# Designing a minibinder for a Vibrio YrbL family protein

The target is a YrbL family protein from Vibrio, or possibly one domain of it.

Target sequence: MIILNQADFLTEGYTRKCYINPDDKSKILKIIKPECGKQLDINDIEKFYLSRVKHHGIIAECYQEVETNLGMAMAFEHVVDFNLETSRSISYYLREGIISKSKGKILIANLFDSAISSGIYVRDTNLDNILIKKNEKCEFSPIFIDGYGAITFDYKLYRNIYFKFLSKARTRKTKKEH

Starting binder, 63 residues: MTEEERREFKEDLRMFLEDVKAGEMTPEFAALMFDQFVRQARLGGASKEEIQAIFEGYRRALQ

This is the structural model for those sequences.
Amino acid sequence: MIILNQADFLTEGYTRKCYINPDDKSKILKIIKPECGKQLDINDIEKFYLSRVKHHGIIAECYQEVETNLGMAMAFEHVVDFNLETSRSISYYLREGIISKSKGKILIANLFDSAISSGIYVRDTNLDNILIKKNEKCEFSPIFIDGYGAITFDYKLYRNIYFKFLSKARTRKTKKEH
Amino acid sequence: MTEEERREFKEDLRMFLEDVKAGEMTPEFAALMFDQFVRQARLGGASKEEIQAIFEGYRRALQ
């Protein structure tokens, strides 16, 4: 069982709190918020989806469930720059003027083209779902950490897995909305 | 249907049949997905022999 403290807290979204794993800092642990209940199975859905789609270098890796003092967590890749600091979102890079709007469009387009080539369903246009991994040469590699696949165990999840040409079509539409 | 699309279809079908055999979805969803596979195969120009092979694969996956 992993013991999580306030110092391990990284960030939170609408449904999950994210912690850096103190026993393995190459991993983040996503825990469903108590108010969201057990029926929001987003961790299980993402694991199921990612096990059935080629996503390496496109979406942060999903590993396995881990027991913590704060409840069951799902372990995901901790996306970090070359200096091991947590990578920032493309939203941050654009807002702070670290990259131009035109450079941002190129990075987003390249990531979406990789997702389309792999048959990945991207449902969400939110740029906070894209982190920028910076290497030692200041080269930028975009990667999705959220907004892919489905949010429920239903017909849509299975359709997105078993009919990748439909997933490609939707992801092309999402790309154009940027 | 292009050669790439045909290859992708076969891989998707294989993955689906493996998941049916493993009990990964309800029989209702399995039937809906299978009907869609047969429809896509027919639209893609599958022969009667190819359609029969798809049905045989599904029957074996169900036991």
């Amino acid at each position: 069982m992993i013991i999580l403290n306030q110092a391990d807290f990284l960030t939170e979204g609408y449904t999950r709190k994210c912690y850096i794993n103190p026993d393995d800092k190459s991993k983040i642990l996503k825990i469903i918020k108590p108010e969201c209940g057990k029926q929001l199975d987003i961790n299980d859905i993402e694991k199921f989806y990612l096990s059935r789609v080629k996503h390496h270098g496109i979406i942060a890796e999903c590993y396995q469930e881990v027991e913590t003092n704060l409840g069951m967590a799902m372990a995901f890749e901790h996306v970090v720059d070359f200096n091991l600091e947590t990578s920032r979102s493309i939203s941050y890079y654009l807002r702070e003027g670290i990259i131009s709007k035109s450079k941002g469009k190129i990075l987003i387009a390249n990531l979406f083209d990789s997702a389309i080539s792999s048959g990945i369903y991207v449902r969400d246009t939110n740029l906070d779902n894209i982190l920028i991994k910076k290497n030692e040469k200041c080269e930028f590699s975009p990667i999705f950490i959220d907004g892919y696949g489905a949010i429920t165990f239903d017909y849509k999840l299975y359709r997105n897995i078993y009919f990748k040409f439909l997933s490609k079509a939707r992801t092309r539409k999402t790309k154009k909305e940027h | 249907m292009t050669e790439e699309e045909r290859r992708e279809f076969k891989e998707d079908l294989r993955m689906f049949l493996e998941d049916v055999k493993a009990g990964e979805m309800t029989p209702e969803f399995a039937a809906l997905m299978f009907d869609q596979f047969v429809r896509q195969a027919r639209l893609g120009g599958a022969s009667k022999e190819e359609i029969q092979a798809i049905f045989e694969g599904y029957r074996r996956a169900l036991q």

The site is mostly helical. It includes the target's aromatic F48, Y155, Y158, Y162, F163 and F165, along with the charged R52, D154, K164 and K168. The binder meets it with two helices and the loop between them.

All structures and outcomes here are computed, and none comes from an experiment. Each round makes substitutions in the reference, meaning the best design so far, and is compared with it.

## The two helices and their connecting loop

Is M33->S favourable or unfavourable for predicted binding? The binder's M33, in helix 2, rests against the target's Y155, Y158 and Y162. The prediction is strongly unfavourable, and no reliable complex emerges. Serine is probably too small and polar to fill the space among these rings.

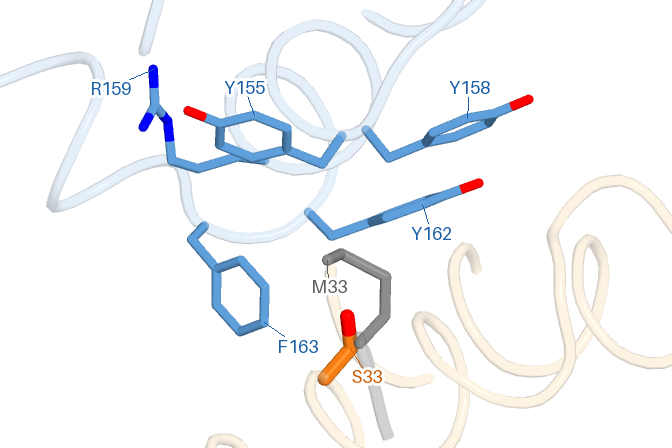
M33->S beside Y155, Y158 and Y162, with the old side chain gray, the new one orange and target residues blue. Only one of the repeated predictions is pictured each time, with dashes for its possible hydrogen bonds; some don't hold up in repeat predictions, and the text doesn't count them.

Are E24->L, Q36->Y and Q40->F together expected to hold the target more firmly? The binder's loop residue E24 touches the target's F48 and hydrogen-bonds through its backbone to Y158, while Q36 and Q40 in helix 2 meet F163 and F165. No, the predicted hold is less firm. The placement becomes uncertain, and this round cannot show which substitution is responsible.

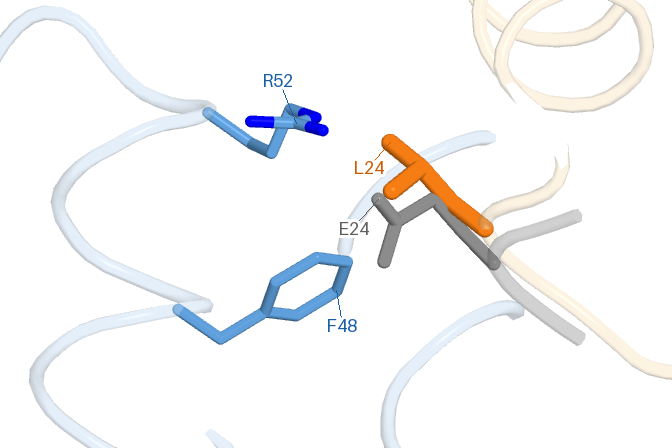
E24->L near the target's F48 and R52.

Should the helix 1 combination D12->E, M15->E and F16->Y be avoided? All three original residues touch the target's Y162. M15 also meets R52, and D12 forms a salt bridge with K164 and a hydrogen bond to its backbone. Yes, predicted binding drops sharply, leaving no dependable pose. A longer acid at 12 or a new charge at 15 may disturb the fit.

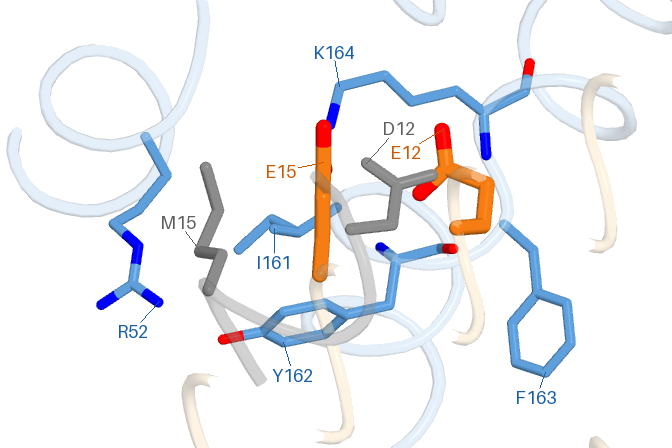
D12->E and M15->E near the target's R52, Y162 and K164.

Do F16->W, F37->P and Q40->Y bring about stronger predicted binding? The binder's F16 lies against the target's Y162, F37 against Y162 and F163, and Q40 against F165. No, modelled binding weakens greatly and the docking is unresolved. Proline is a plausible cause, since it removes a ring and tends to break helices, but it is not tested alone.

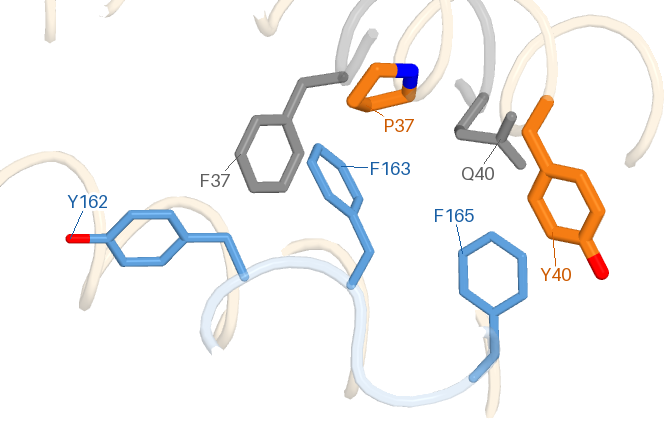
F37->P and Q40->Y, overlaid on the earlier pose, with the target's Y162, F163 and F165.

If only improvements are worth making, does the set D19->W, M25->I and M33->L qualify? D19, in binder helix 1, touches the target's R52 and Y162, forming a salt bridge and a hydrogen bond respectively. M25 in the loop meets Y158 and Y162, and M33 meets both plus Y155. It doesn't; predicted binding goes down, with no trustworthy arrangement. Tryptophan cannot replace the salt bridge, which may be part of the cost.

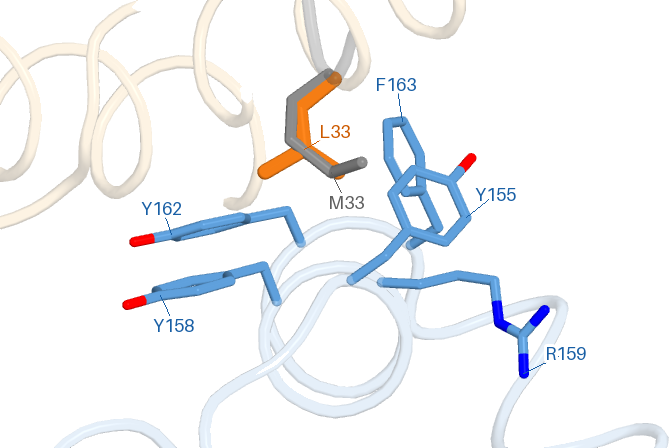
M33->L, overlaid on the earlier pose, among the target's Y155, Y158 and Y162.

Is the target predicted to be bound less tightly after E24->S alone? The binder's E24 contacts the target's F48 and, through its backbone, Y158. Yes, much less tightly in the prediction, which settles on no clear pose. Serine keeps the backbone groups, so the loss may reflect glutamate's reach toward F48 or its charge near R52.

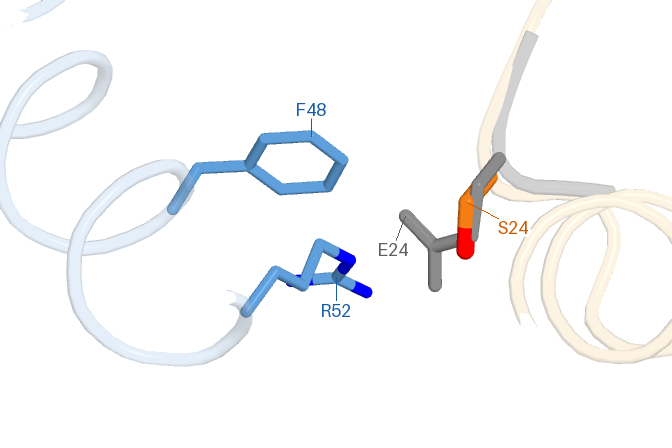
E24->S beside the target's F48 and R52.

## Contacts around the edges of the site

Is Q40->F alone favourable or unfavourable? The binder's Q40 leans on the target's F165. It is predicted to be favourable, and this design becomes the reference. F40 touches both F163 and F165, and a nonpolar ring probably suits them better than an amide does. The gain comes although the binder's M15 loses contact with Y162, and L32 with Y155.

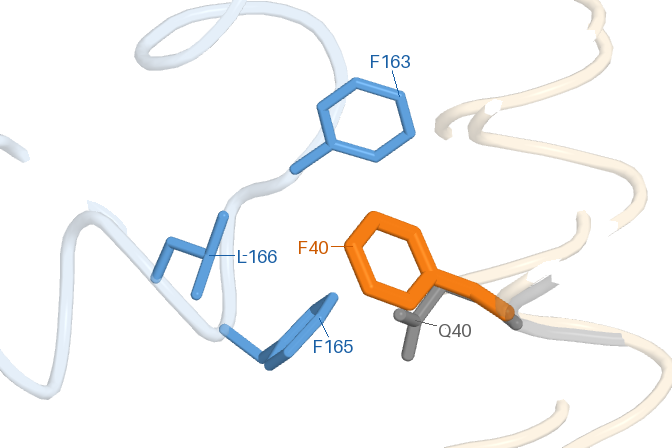
Q40->F beside the target's F163, F165 and L166.

Does E24->Y leave the target more firmly bound in the prediction? In the new reference, the binder's E24 touches only the target's F48. No, the computed hold is far weaker and the binder's position is in doubt. A ring might seem a natural partner for F48, but the serine and tyrosine results together suggest that glutamate's charge or flexible shape matters here.

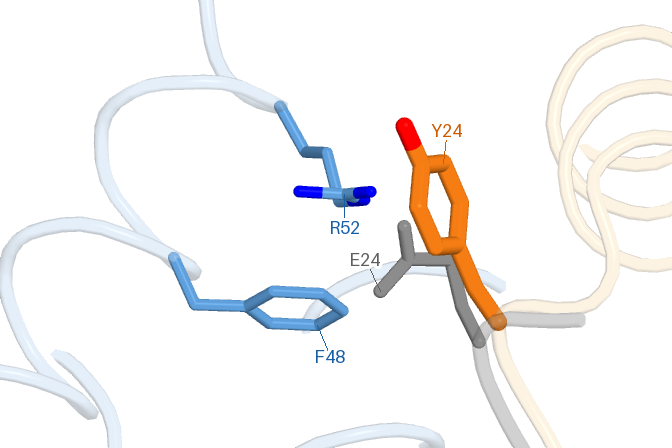
E24->Y near the target's F48 and R52.

Should E8->D be avoided? E8, in binder helix 1, touches the target's K164 and forms a salt bridge with K168. Yes, predicted binding falls. D8 keeps both contacts. Elsewhere, the binder gains salt bridges from E4 to K168 and E24 to R52, and M15 regains Y162, while D19 stops packing against R52 and E24 leaves F48. The shorter acid may shift the binder, though these mixed changes give no clear explanation.

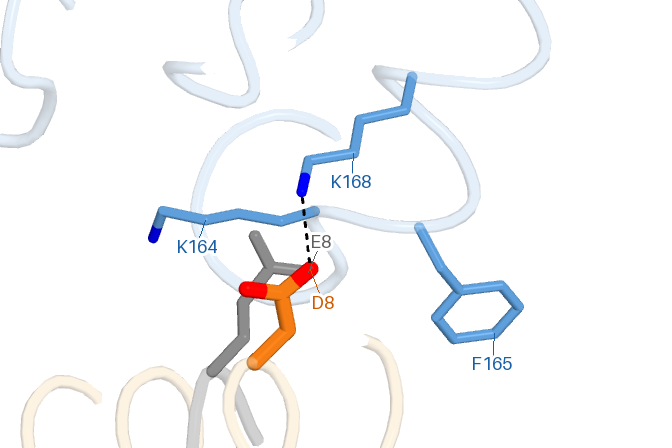
E8->D beside the target's K164 and K168.

Do E24->D, M25->K and F37->Q strengthen modelled binding? The binder's E24 meets the target's F48, M25 meets Y158 and Y162, and F37 meets Y162 and F163. No, binding is expected to weaken greatly, and no credible complex forms. Two nonpolar contacts turn polar while the acid shortens, and any of these could contribute.

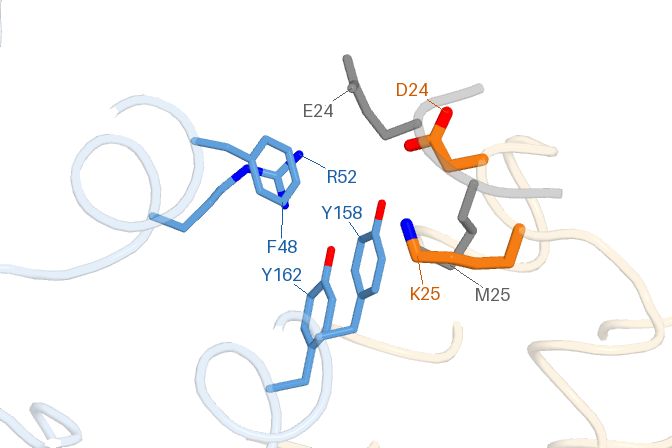
M25->K and E24->D near the target's F48, R52, Y158 and Y162.

## Helix 2 along the target's tyrosines

Does F29->Y qualify as an improvement? The binder's F29 sits against the target's D154 and Y158. It qualifies; predicted binding rises greatly, and the substitution joins F40 in the reference. Y29 keeps both neighbours and adds Y155, while the binder's F40 now also reaches L166. Tyrosine probably suits this partly polar spot by keeping the ring and adding a hydroxyl, although no new hydrogen bond is seen.

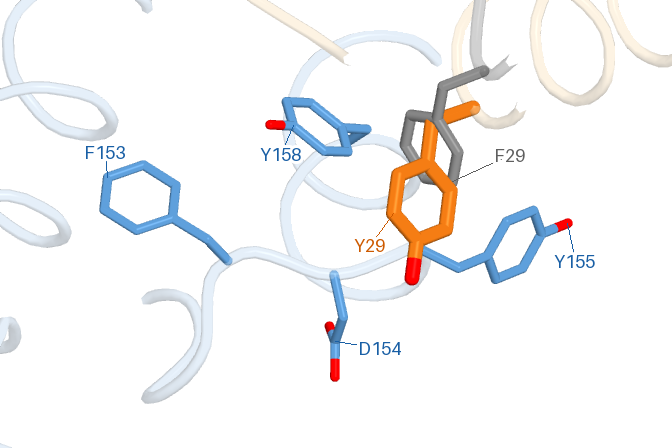
F29->Y beside the target's D154, Y155 and Y158.

Is the target expected to be held less tightly after L32->R? The binder's L32 is back in contact with the target's Y155 in this reference. Yes, the modelled hold is much looser. R32 still touches Y155, so the contacts alone do not explain the loss. A long, charged side chain may cover that ring less well than leucine.

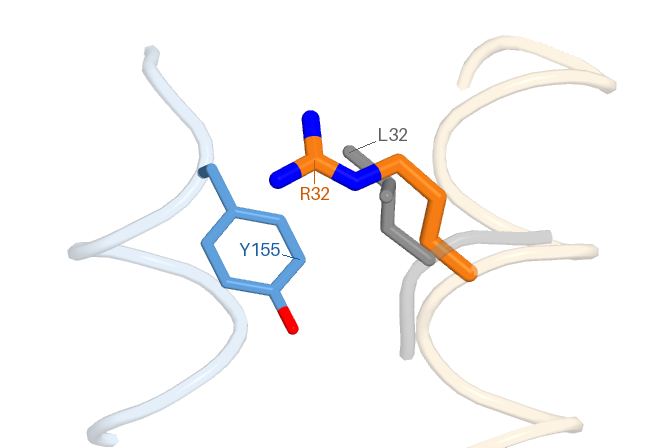
L32->R next to the target's Y155.

Is Q36->L favourable or unfavourable? The binder's Q36 lies against the target's F163. The prediction is strongly unfavourable. L36 keeps F163 and adds Y155, the binder's M33 reaches R159, and E24 forms a salt bridge with R52. Meanwhile M15 trades R52 for I161, and D12 no longer packs against K164. Leucine may nudge the whole binder into a poorer fit despite the added contacts.

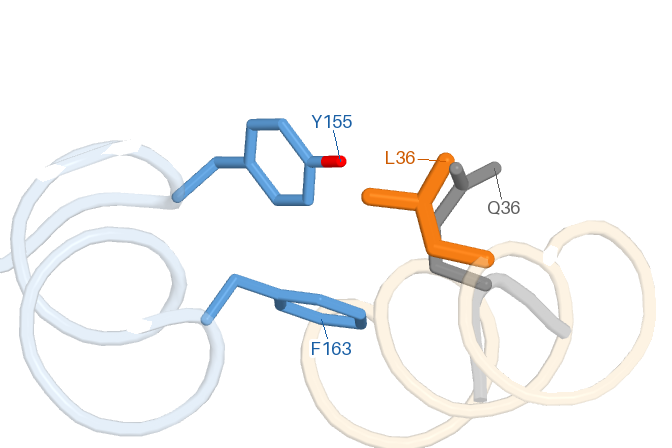
Q36->L with the target's Y155 and F163.

## Both helices and the loop around Y162

Do M15->L, F16->Y and M33->I give a firmer computed hold? The binder's M15 touches the target's R52, F16 touches Y162, and M33 touches Y155, Y158 and Y162. Yes, the predicted hold is firmer, and all three enter the reference. L15 adds Y162, Y16 stays on Y162, and I33 adds F163, with the earlier partners retained. Branched nonpolar side chains may fit these rings more snugly, but no single substitution can be credited. F16->Y also appeared in an earlier losing trio, so a group's result need not describe each member.

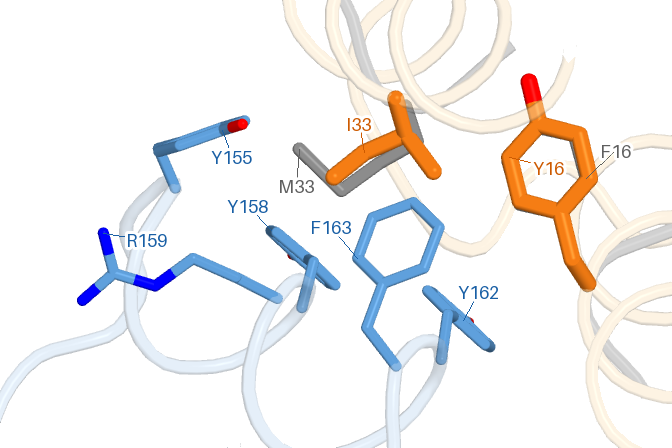
M33->I and F16->Y among the target's Y155, Y158, Y162 and F163.

Should E24->S, M25->F and L32->D be avoided as a set? The binder's E24 contacts the target's F48, M25 contacts Y158 and Y162, and L32 contacts Y155. Yes, computed binding drops steeply and the pose cannot be trusted. E24->S was already costly alone, and an acid against Y155 may add to the penalty.

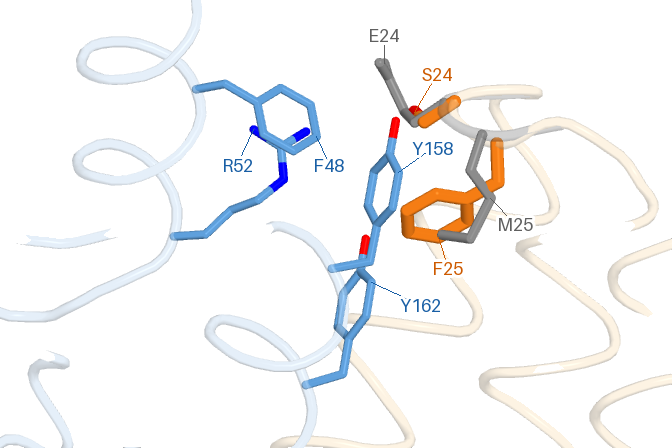
M25->F and E24->S, overlaid on the earlier pose, near the target's F48, Y158 and Y162.

Do D12->K, L15->A and Y29->E produce stronger modelled binding? The binder's D12 touches the target's Y162 and pairs with K164 through a salt bridge and a hydrogen bond. L15 meets R52 and Y162, and Y29 meets D154, Y155 and Y158. No, predicted binding is far weaker, with no well-defined complex. Like charges would face each other at K164 and D154, and alanine offers little packing, so all three are suspects.

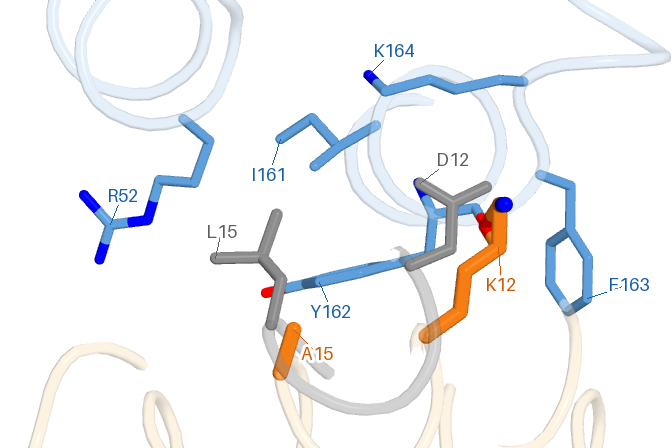
D12->K and L15->A near the target's R52, Y162 and K164.

Does the set Y29->F, I33->M and Q36->R count as an improvement? The binder's Y29 lies on the target's D154, Y155 and Y158, I33 on Y155, Y158, Y162 and F163, and Q36 on F163. It doesn't; expected binding falls a long way and the placement is unreliable. Undoing the helpful tyrosine probably contributes, and arginine may fit poorly beside F163, but the effects cannot be separated.

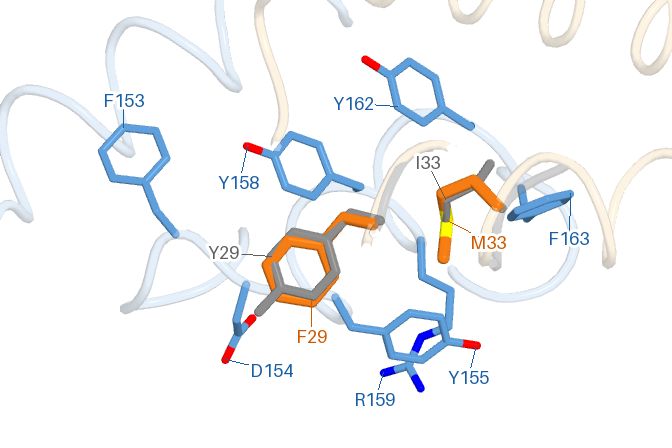
I33->M and Y29->F beside the target's D154, Y155, Y158, Y162 and F163.

## What the target wants from a binder

The best design carries M15->L, F16->Y, F29->Y, M33->I and Q40->F. It is predicted to bind far better than the starting design, and its interface is modelled with confidence.

Final sequence: MTEEERREFKEDLRLYLEDVKAGEMTPEYAALIFDQFVRFARLGGASKEEIQAIFEGYRRALQ

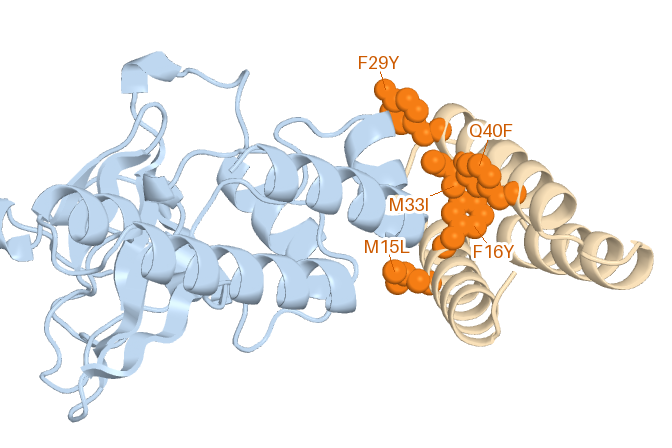
The final complex, with the target pale blue, the binder pale orange and side chains that differ from the start as orange spheres.

The predictions favor nonpolar and aromatic cover for the target's rings. The binder's L15, Y16, M25, I33 and F37 surround the target's Y162, and L32 covers Y155. The clearest individual gains come from tyrosine at binder position 29, against D154, Y155 and Y158, and phenylalanine at 40, against F163, F165 and L166. The support for L15, Y16 and I33 applies to them as a group.

Around this core, the predictions favor keeping the binder's acids: E8 for the target's K168, D12 for K164, D19 for R52 and Y162, and E24 beside F48. Positions 12 and 19 change only in combinations, so their individual importance is less certain.

The models argue against serine at binder position 33, arginine at 32, aspartate at 8, and serine or tyrosine at 24. They also prefer glutamine to leucine at 36, so even on this aromatic surface a more hydrophobic side chain is not always favored.